# Side-chain substitutions in a minibinder for a sigma-70 region 2 protein

The target is an RNA polymerase sigma-70 region 2 domain-containing protein from Myxococcota.

Target sequence: MAASTHLPRLVRRWVRPEPIDVSSSLGGAGPRAPSPAAGHLTSREGAAPDTAIGLDLDDVYREHFAFVWRSVKRLGVRDASLDDVVQEVFVIVHRRLAEFEGRSSIRTWLFGIALRVARDHKRGAARKDTDGSVDPDTLQAPAPSPSDSMEKAEAVRLLYAILDEMEDERREVFVMAELEQMAMPDIAGMLGLNVNTAYARLRAARQTFESALARRRAQDEWRLR

Starting binder sequence: MSILEKFVLFVLELLGRFGSSSRVAARQVDELLEEFQGNDPEAFAAAARRARRRFRLRRRRRR

This is the structural model for those sequences.
Amino acid sequence: MAASTHLPRLVRRWVRPEPIDVSSSLGGAGPRAPSPAAGHLTSREGAAPDTAIGLDLDDVYREHFAFVWRSVKRLGVRDASLDDVVQEVFVIVHRRLAEFEGRSSIRTWLFGIALRVARDHKRGAARKDTDGSVDPDTLQAPAPSPSDSMEKAEAVRLLYAILDEMEDERREVFVMAELEQMAMPDIAGMLGLNVNTAYARLRAARQTFESALARRRAQDEWRLR
Amino acid sequence: MSILEKFVLFVLELLGRFGSSSRVAARQVDELLEEFQGNDPEAFAAAARRARRRFRLRRRRRR
Repeated sequence: MAASTHLPRLVRRWVRPEPIDVSSSLGGAGPRAPSPAAGHLTSREGAAPDTAIGLDLDDVYREHFAFVWRSVKRLGVRDASLDDVVQEVFVIVHRRLAEFEGRSSIRTWLFGIALRVARDHKRGAARKDTDGSVDPDTLQAPAPSPSDSMEKAEAVRLLYAILDEMEDERREVFVMAELEQMAMPDIAGMLGLNVNTAYARLRAARQTFESALARRRAQDEWRLR
Repeated sequence: MSILEKFVLFVLELLGRFGSSSRVAARQVDELLEEFQGNDPEAFAAAARRARRRFRLRRRRRR
């Protein structure tokens, strides 16, 4: 049996230990991507051509990191876990980029990986990884509010609050169809559904979103009377 | 009306009730457009323009 090809150590370089000054909360769009260390593992000169089949992993990471980050967050992964989940997504991307055949856009393909990793993470988190340390010395001291405050628009916070109210299956279809504007056949394939079932789920997701807006509108009208 | 249009219109009506300036409202819409970009930024921008027009028409009728 032929030995399987071992991954280069590029993945470890991209998954380096935390920098000393990471902001505690990165709500909203556009967190800064940690720079992967360009190192000896990529010392093959001659560059990485940006072709449809021969995509360079460093270019994919640099160009799509923010997209993957937002996708994972929109899928309901808590802020505290975003770094770990995004890192795992790119570990899988590193392993599978050579298998990408271009039958979908690179973003659709990346989203499929993000969806799988996010689902697996949420399933594991529900089993109680939160039964962690109770040692007060390992707990983060309460930080002053300025370092934790986000200058995020209230409208963006409202969007994420409504997404958090949606059950996972409806949130996923809503994010894919309404926010990422993926074609329904691609959504159905990614979810393992026939197209009619995917359309039905999207209809329910839209109704859930509209109901959440209607409830908030009614609450505001009551408060203003 | 699309989901994006409905959401932008709701945000504009909410900001108007709190007396927010037109500059604050424009910033909120711009940040929403960034969050809604996906694969078709022009579709999101067009939906936001339609929502702003509908909002202005509703304010005129209420006067």

All structures and effects here are computed predictions, and none has been confirmed by experiment.

## K6Q

K6Q, made in the starting binder, is strongly disfavored by the calculation. Lys6, in the binder's first helix, lies against the target's Glu210 and forms a salt bridge with it. Glutamine is polar but uncharged, and with it the complex has no reliably predicted arrangement. The charge pair may help position the helix. The starting binder remains the template, the best design so far, on which each substitution is made.

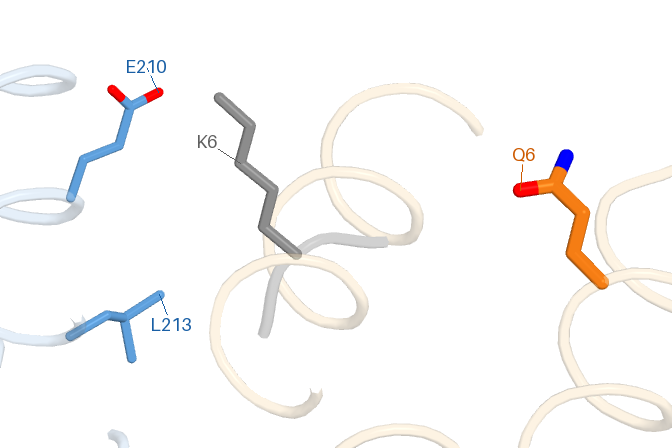
K6Q overlaid on the earlier pose near target Glu210 and Leu213, with the old side chain gray, the new one orange and target residues blue. Only one of the repeated predictions is pictured each time, with dashes for its possible hydrogen bonds; a bond that most other predictions lack is treated as absent in the text.

## F18R

The calculation strongly favors F18R. Phe18, in the first helix, has no consistent contact with the target, whereas Arg18 forms a salt bridge with target Glu154. The new pairing apparently outweighs any repulsion from the target's nearby Arg223. This design becomes the template.

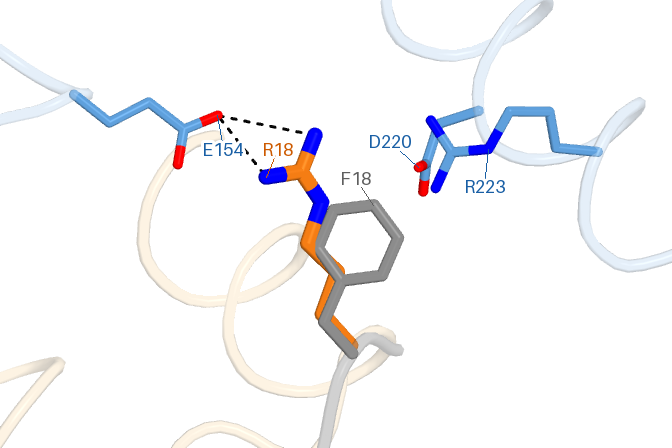
F18R with target Glu154, Asp220 and Arg223.

## R17V

R17V is heavily disfavored. In the template, Arg17 of the first helix pairs with target Asp220 and rests against Leu224. Valine is short, uncharged and less suited to a helix, and the variant cannot be placed on the target with confidence. Lost charge and reach are plausible causes. Arg17 stays.

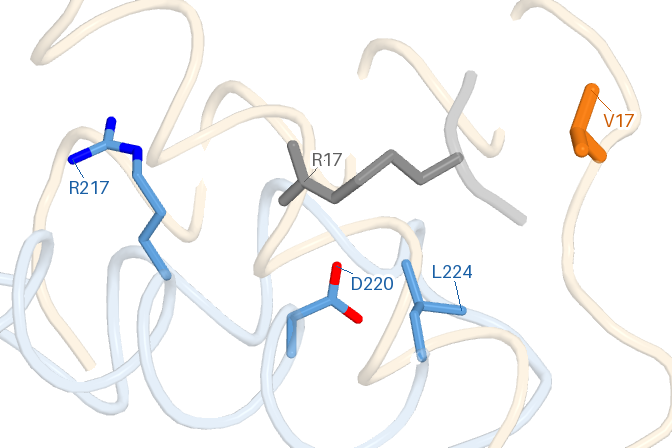
R17V overlaid on the earlier pose, with target Arg217, Asp220 and Leu224.

## F10Q

The calculation disfavors F10Q. The ring of Phe10 extends from the first helix to target Leu158, Leu213, Arg216 and Arg217, while glutamine keeps only Leu213. Elsewhere, binder Ile3 loses target Arg206, and binder Asp40 meets target Gln181. A polar amide probably covers this patch of leucines and long arginine side chains less well than a ring does, and the template is unchanged.

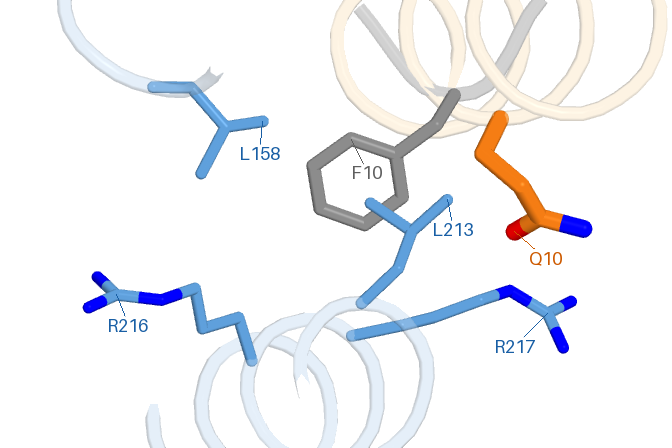
F10Q with target Leu158, Leu213, Arg216 and Arg217.

## E13H

With E13H, the design is strongly disfavored. Glu13, in the first helix, only grazes target Arg217 in the template, yet the histidine variant has no dependable predicted pose. So light a contact does not explain the size of the effect, although Glu13 pairs with Arg217 in the starting design and its negative charge may still matter. Glutamate is retained.

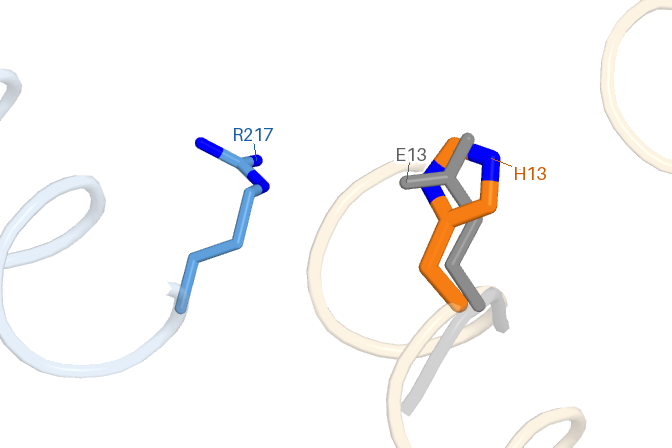
E13H overlaid on the earlier pose, beside target Arg217.

## G38V

G38V is disfavored by the calculation. Gly38, in the loop after the binder's second helix, just brushes target Arg107, Leu179 and Glu180. Valine makes fuller contact with Leu179 and Glu180, so added contact alone does not improve a design. The loop may need a backbone shape that glycine adopts easily and branched valine resists. Gly38 is kept.

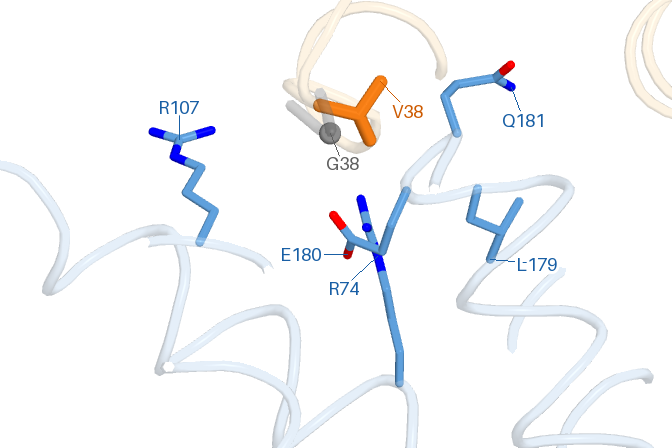
G38V with target Arg74, Arg107, Leu179, Glu180 and Gln181.

## G16S

The calculation favors G16S. Neither glycine nor serine at this first-helix position makes a lasting target contact, although binder Asp40 and Ala43 now lie against target Gln181. The benefit seems indirect: serine is less flexible than glycine and may steady the helix. The template now carries G16S/F18R.

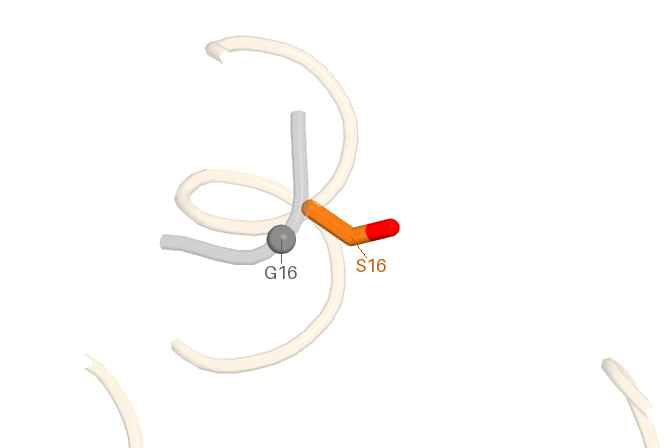
G16S, with no target residue close enough to be drawn.

## F10V

F10V comes out disfavored. Valine keeps Phe10's contacts with target Leu213 and Arg217 but gives up Leu158 and Arg216. Binder Arg17 gains a hydrogen bond to the backbone of Arg217, while binder Phe36 and Ala43 lose target Tyr160 and Gln181, respectively. Since polar glutamine and nonpolar valine both fall short, the breadth of the ring appears to matter here. Phe10 remains.

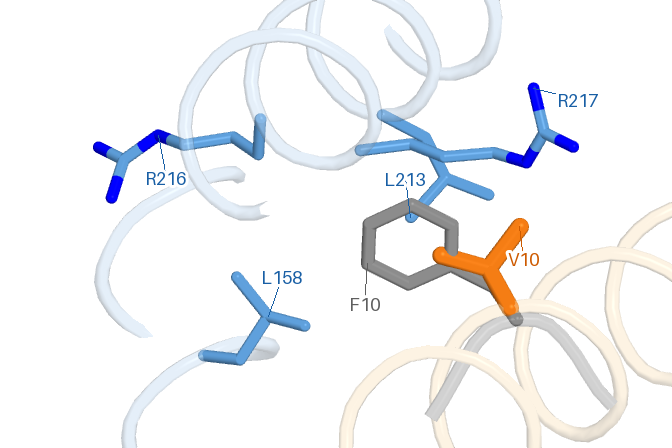
F10V with target Leu158, Leu213, Arg216 and Arg217.

## K6Q revisited

On the current template, K6Q is disfavored, though less severely than before. This time the complex can be modelled, and Gln6 lies against target Glu210 with a hydrogen bond replacing lysine's salt bridge. Both results suggest that a neutral donor is a poorer partner for this carboxylate than a positive charge. Lys6 is kept.

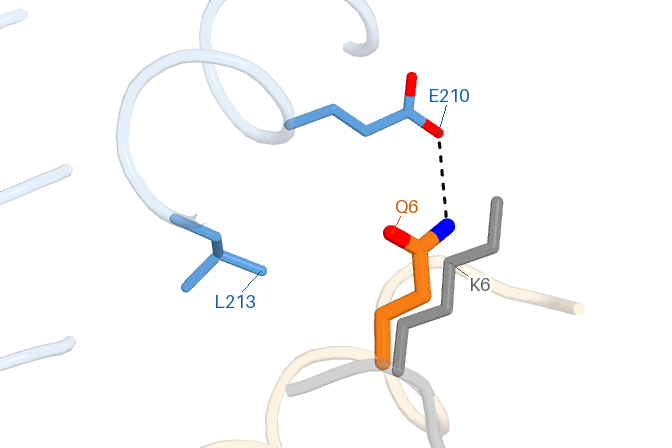
K6Q with target Glu210 and Leu213.

## F36L

F36L is favored by the calculation. Phe36, in the second helix, rests against target Arg74, Leu159 and Tyr160. Leu36 gives up that packing, and its backbone hydrogen-bonds to Arg74.

The surroundings adjust as well. The backbones of binder Asn39 and Asp40 form hydrogen bonds with target Gln181, and Phe44 of the third helix meets target Leu179. Meanwhile binder Leu32 loses target Ala155, and Asp40 and Ala43 no longer pack against Gln181. The smaller side chain may let the neighboring loop settle into a better position. The template becomes G16S/F18R/F36L.

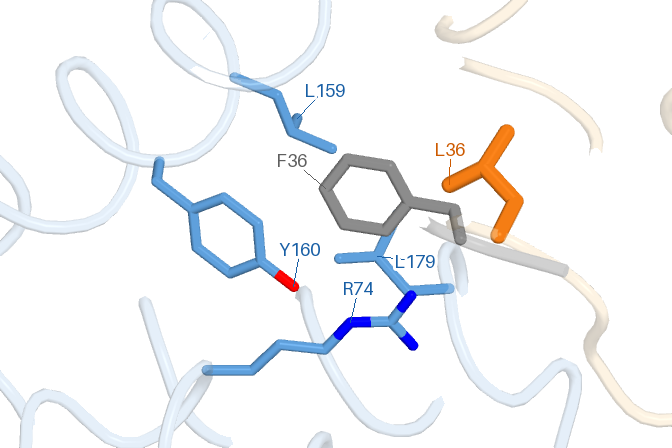
F36L with target Arg74, Leu159, Tyr160 and Leu179.

## L15K

The calculation is essentially indifferent to L15K. Leu15, in the first helix, makes only glancing contact with target Glu154, and lysine forms a salt bridge with it. Binder Arg18 already pairs with that glutamate in the template, which may leave little for another positive charge to add. The substitution is not carried forward.

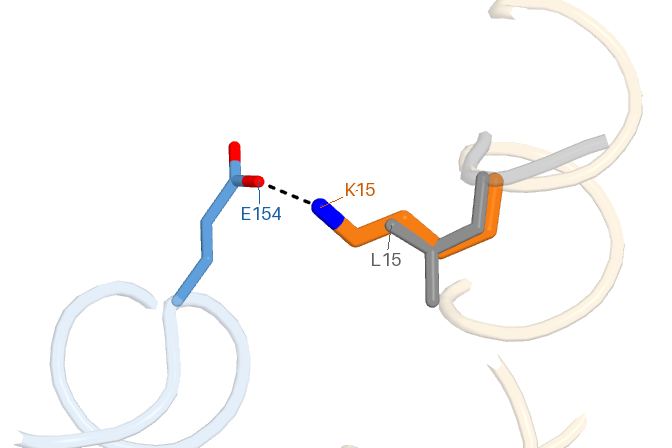
L15K beside target Glu154.

## F7M

F7M is disfavored. Phe7 projects from the first helix into a hydrophobic patch formed by target Leu158, Leu159, Phe209 and Leu213. Methionine keeps the others but loses Leu213, while binder Leu32 regains target Ala155. A slender, flexible chain probably fills the site less completely than a rigid ring, and Phe7 stays.

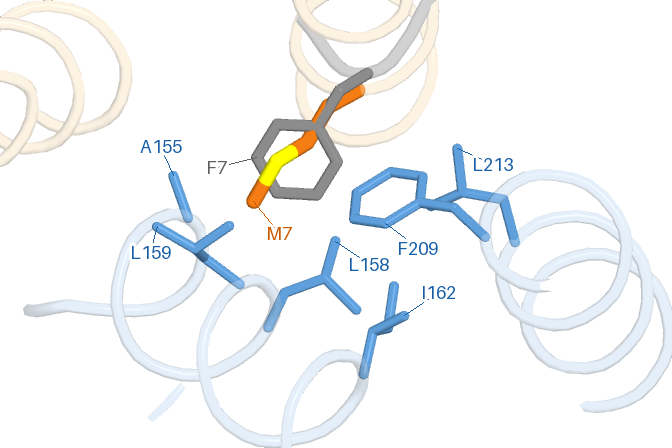
F7M with target Ala155, Leu158, Leu159, Ile162, Phe209 and Leu213.

## Q28I

The calculation strongly disfavors Q28I. Gln28, in the second helix, lies against target Ala153 and Glu154 and hydrogen-bonds to the backbone of Glu154 and Ala155. Isoleucine has no polar group for these bonds and instead touches target Glu151 and Lys152.

Other contacts go too: binder Glu31 with target Ala153, binder Glu35's packing against target Tyr160, and binder Asn39's backbone bond to target Gln181. In exchange, binder Leu36 meets target Leu159, and the backbone of binder Gln37 bonds to target Arg70. The glutamine amide seems to anchor the second helix, and it is retained.

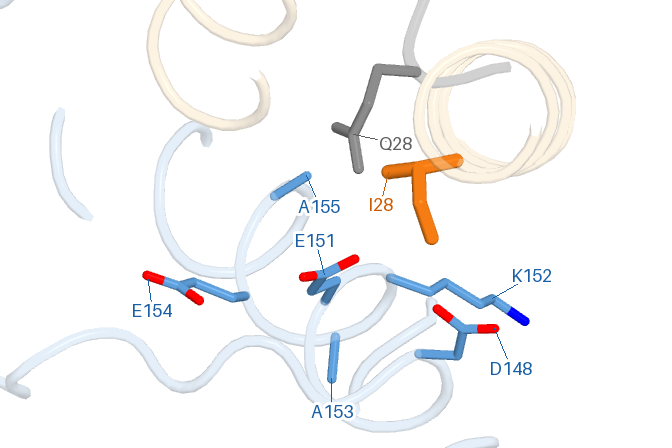
Q28I with target Asp148, Glu151, Lys152, Ala153, Glu154 and Ala155.

## R18M

R18M is disfavored by the calculation. Methionine loses the salt bridge between Arg18 and target Glu154 and only skims target Leu224. Binder Gln28 picks up contact with target Lys152 and a hydrogen bond to the backbone of Glu151. Arginine outperforms both phenylalanine and methionine here, which points to charge, more than bulk, as the useful feature. Arg18 stays.

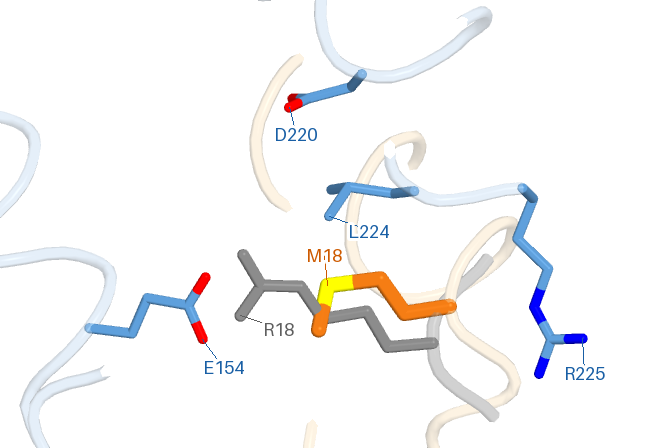
R18M with target Glu154, Asp220, Leu224 and Arg225.

## L14Y

L14Y is neither favored nor disfavored to any clear degree. Leu14, in the first helix, sits against target Asp220, and tyrosine keeps that contact while adding a hydrogen bond to target Glu154. Binder Gln28 gains a bond to the backbone of target Glu151, and binder Glu31 loses target Ala153. The gains and the loss may offset one another. The template keeps leucine.

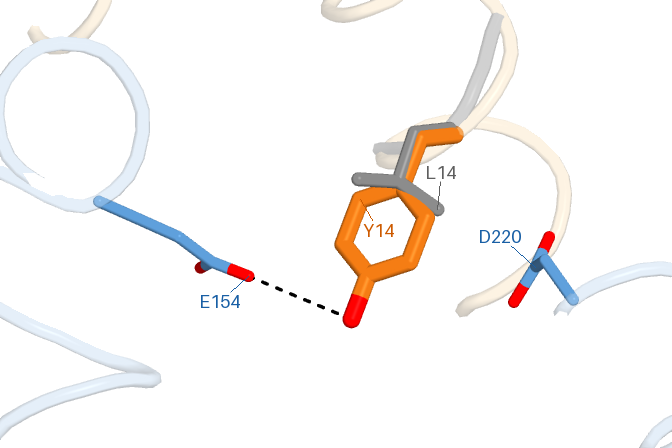
L14Y with target Glu154 and Asp220.

## R17P

The calculation weighs heavily against R17P. Arg17 forms a salt bridge with target Asp220, despite the like charge of target Arg217 nearby, whereas proline has no stable target contact. The binder shifts, its Leu15 comes against target Glu154, and its Arg18 loses the salt bridge to that residue. Both valine and proline remove the charge that pairs with Asp220, a likely shared cause. Proline also lacks a backbone NH and may distort the helix. The template is unchanged.

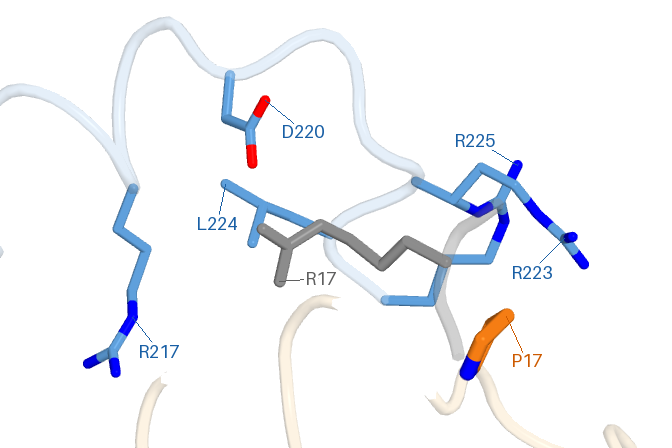
R17P with target Arg217, Asp220, Arg223, Leu224 and Arg225.

## The resulting binder

The best design overall is G16S/F18R/F36L. The calculation strongly favors it over the starting binder and predicts its interface with confidence.

Final binder sequence: MSILEKFVLFVLELLSRRGSSSRVAARQVDELLEELQGNDPEAFAAAARRARRRFRLRRRRRR

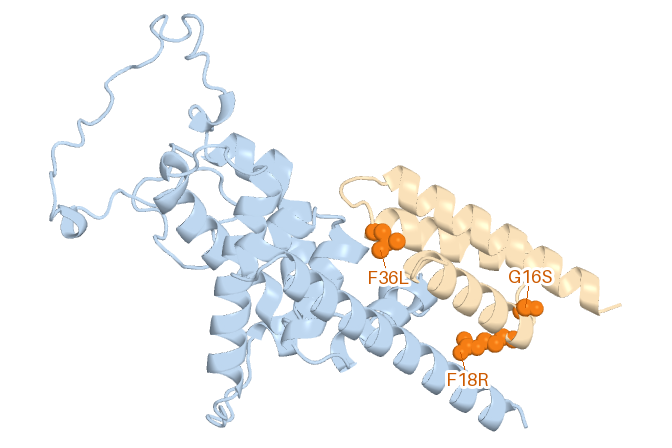
The whole final complex, with the target pale blue, the binder pale orange and the side chains that differ from the start shown as orange spheres.

## What the predictions favor against this target

The predictions favor broad hydrophobic side chains along the binder's first helix. Phe7 and Phe10 cover the target surface around Leu158, Leu159, Phe209 and Leu213, and the nonaromatic replacements tested are all disfavored. Binder Ile3 extends this face toward target Phe174 and Phe209, though no substitution tests it.

Around that core, positive charges suit the target's acidic residues: binder Lys6 pairs with Glu210, Arg17 with Asp220 and Arg18 with Glu154. Further partners for Glu154, from binder positions 14 or 15, bring no clear predicted gain. Binder Glu13, near target Arg217, is also preferred over histidine despite its light contact.

In the second helix, the predictions favor a side chain at position 28 that can hydrogen-bond to the target backbone at Glu154 and Ala155, as glutamine does. Binder Glu35 bonds to target Tyr160 and Arg74 but is likewise untested. Leucine is preferred over phenylalanine at binder position 36, with the following loop bonding to target Glu180 and Gln181. Glycine suits loop position 38 better than valine, while serine suits helical position 16 better than glycine.

The changes to avoid, by these predictions, are shrinking the central rings, neutralizing the paired charges, making position 28 nonpolar, and putting proline at position 17 or valine at position 38.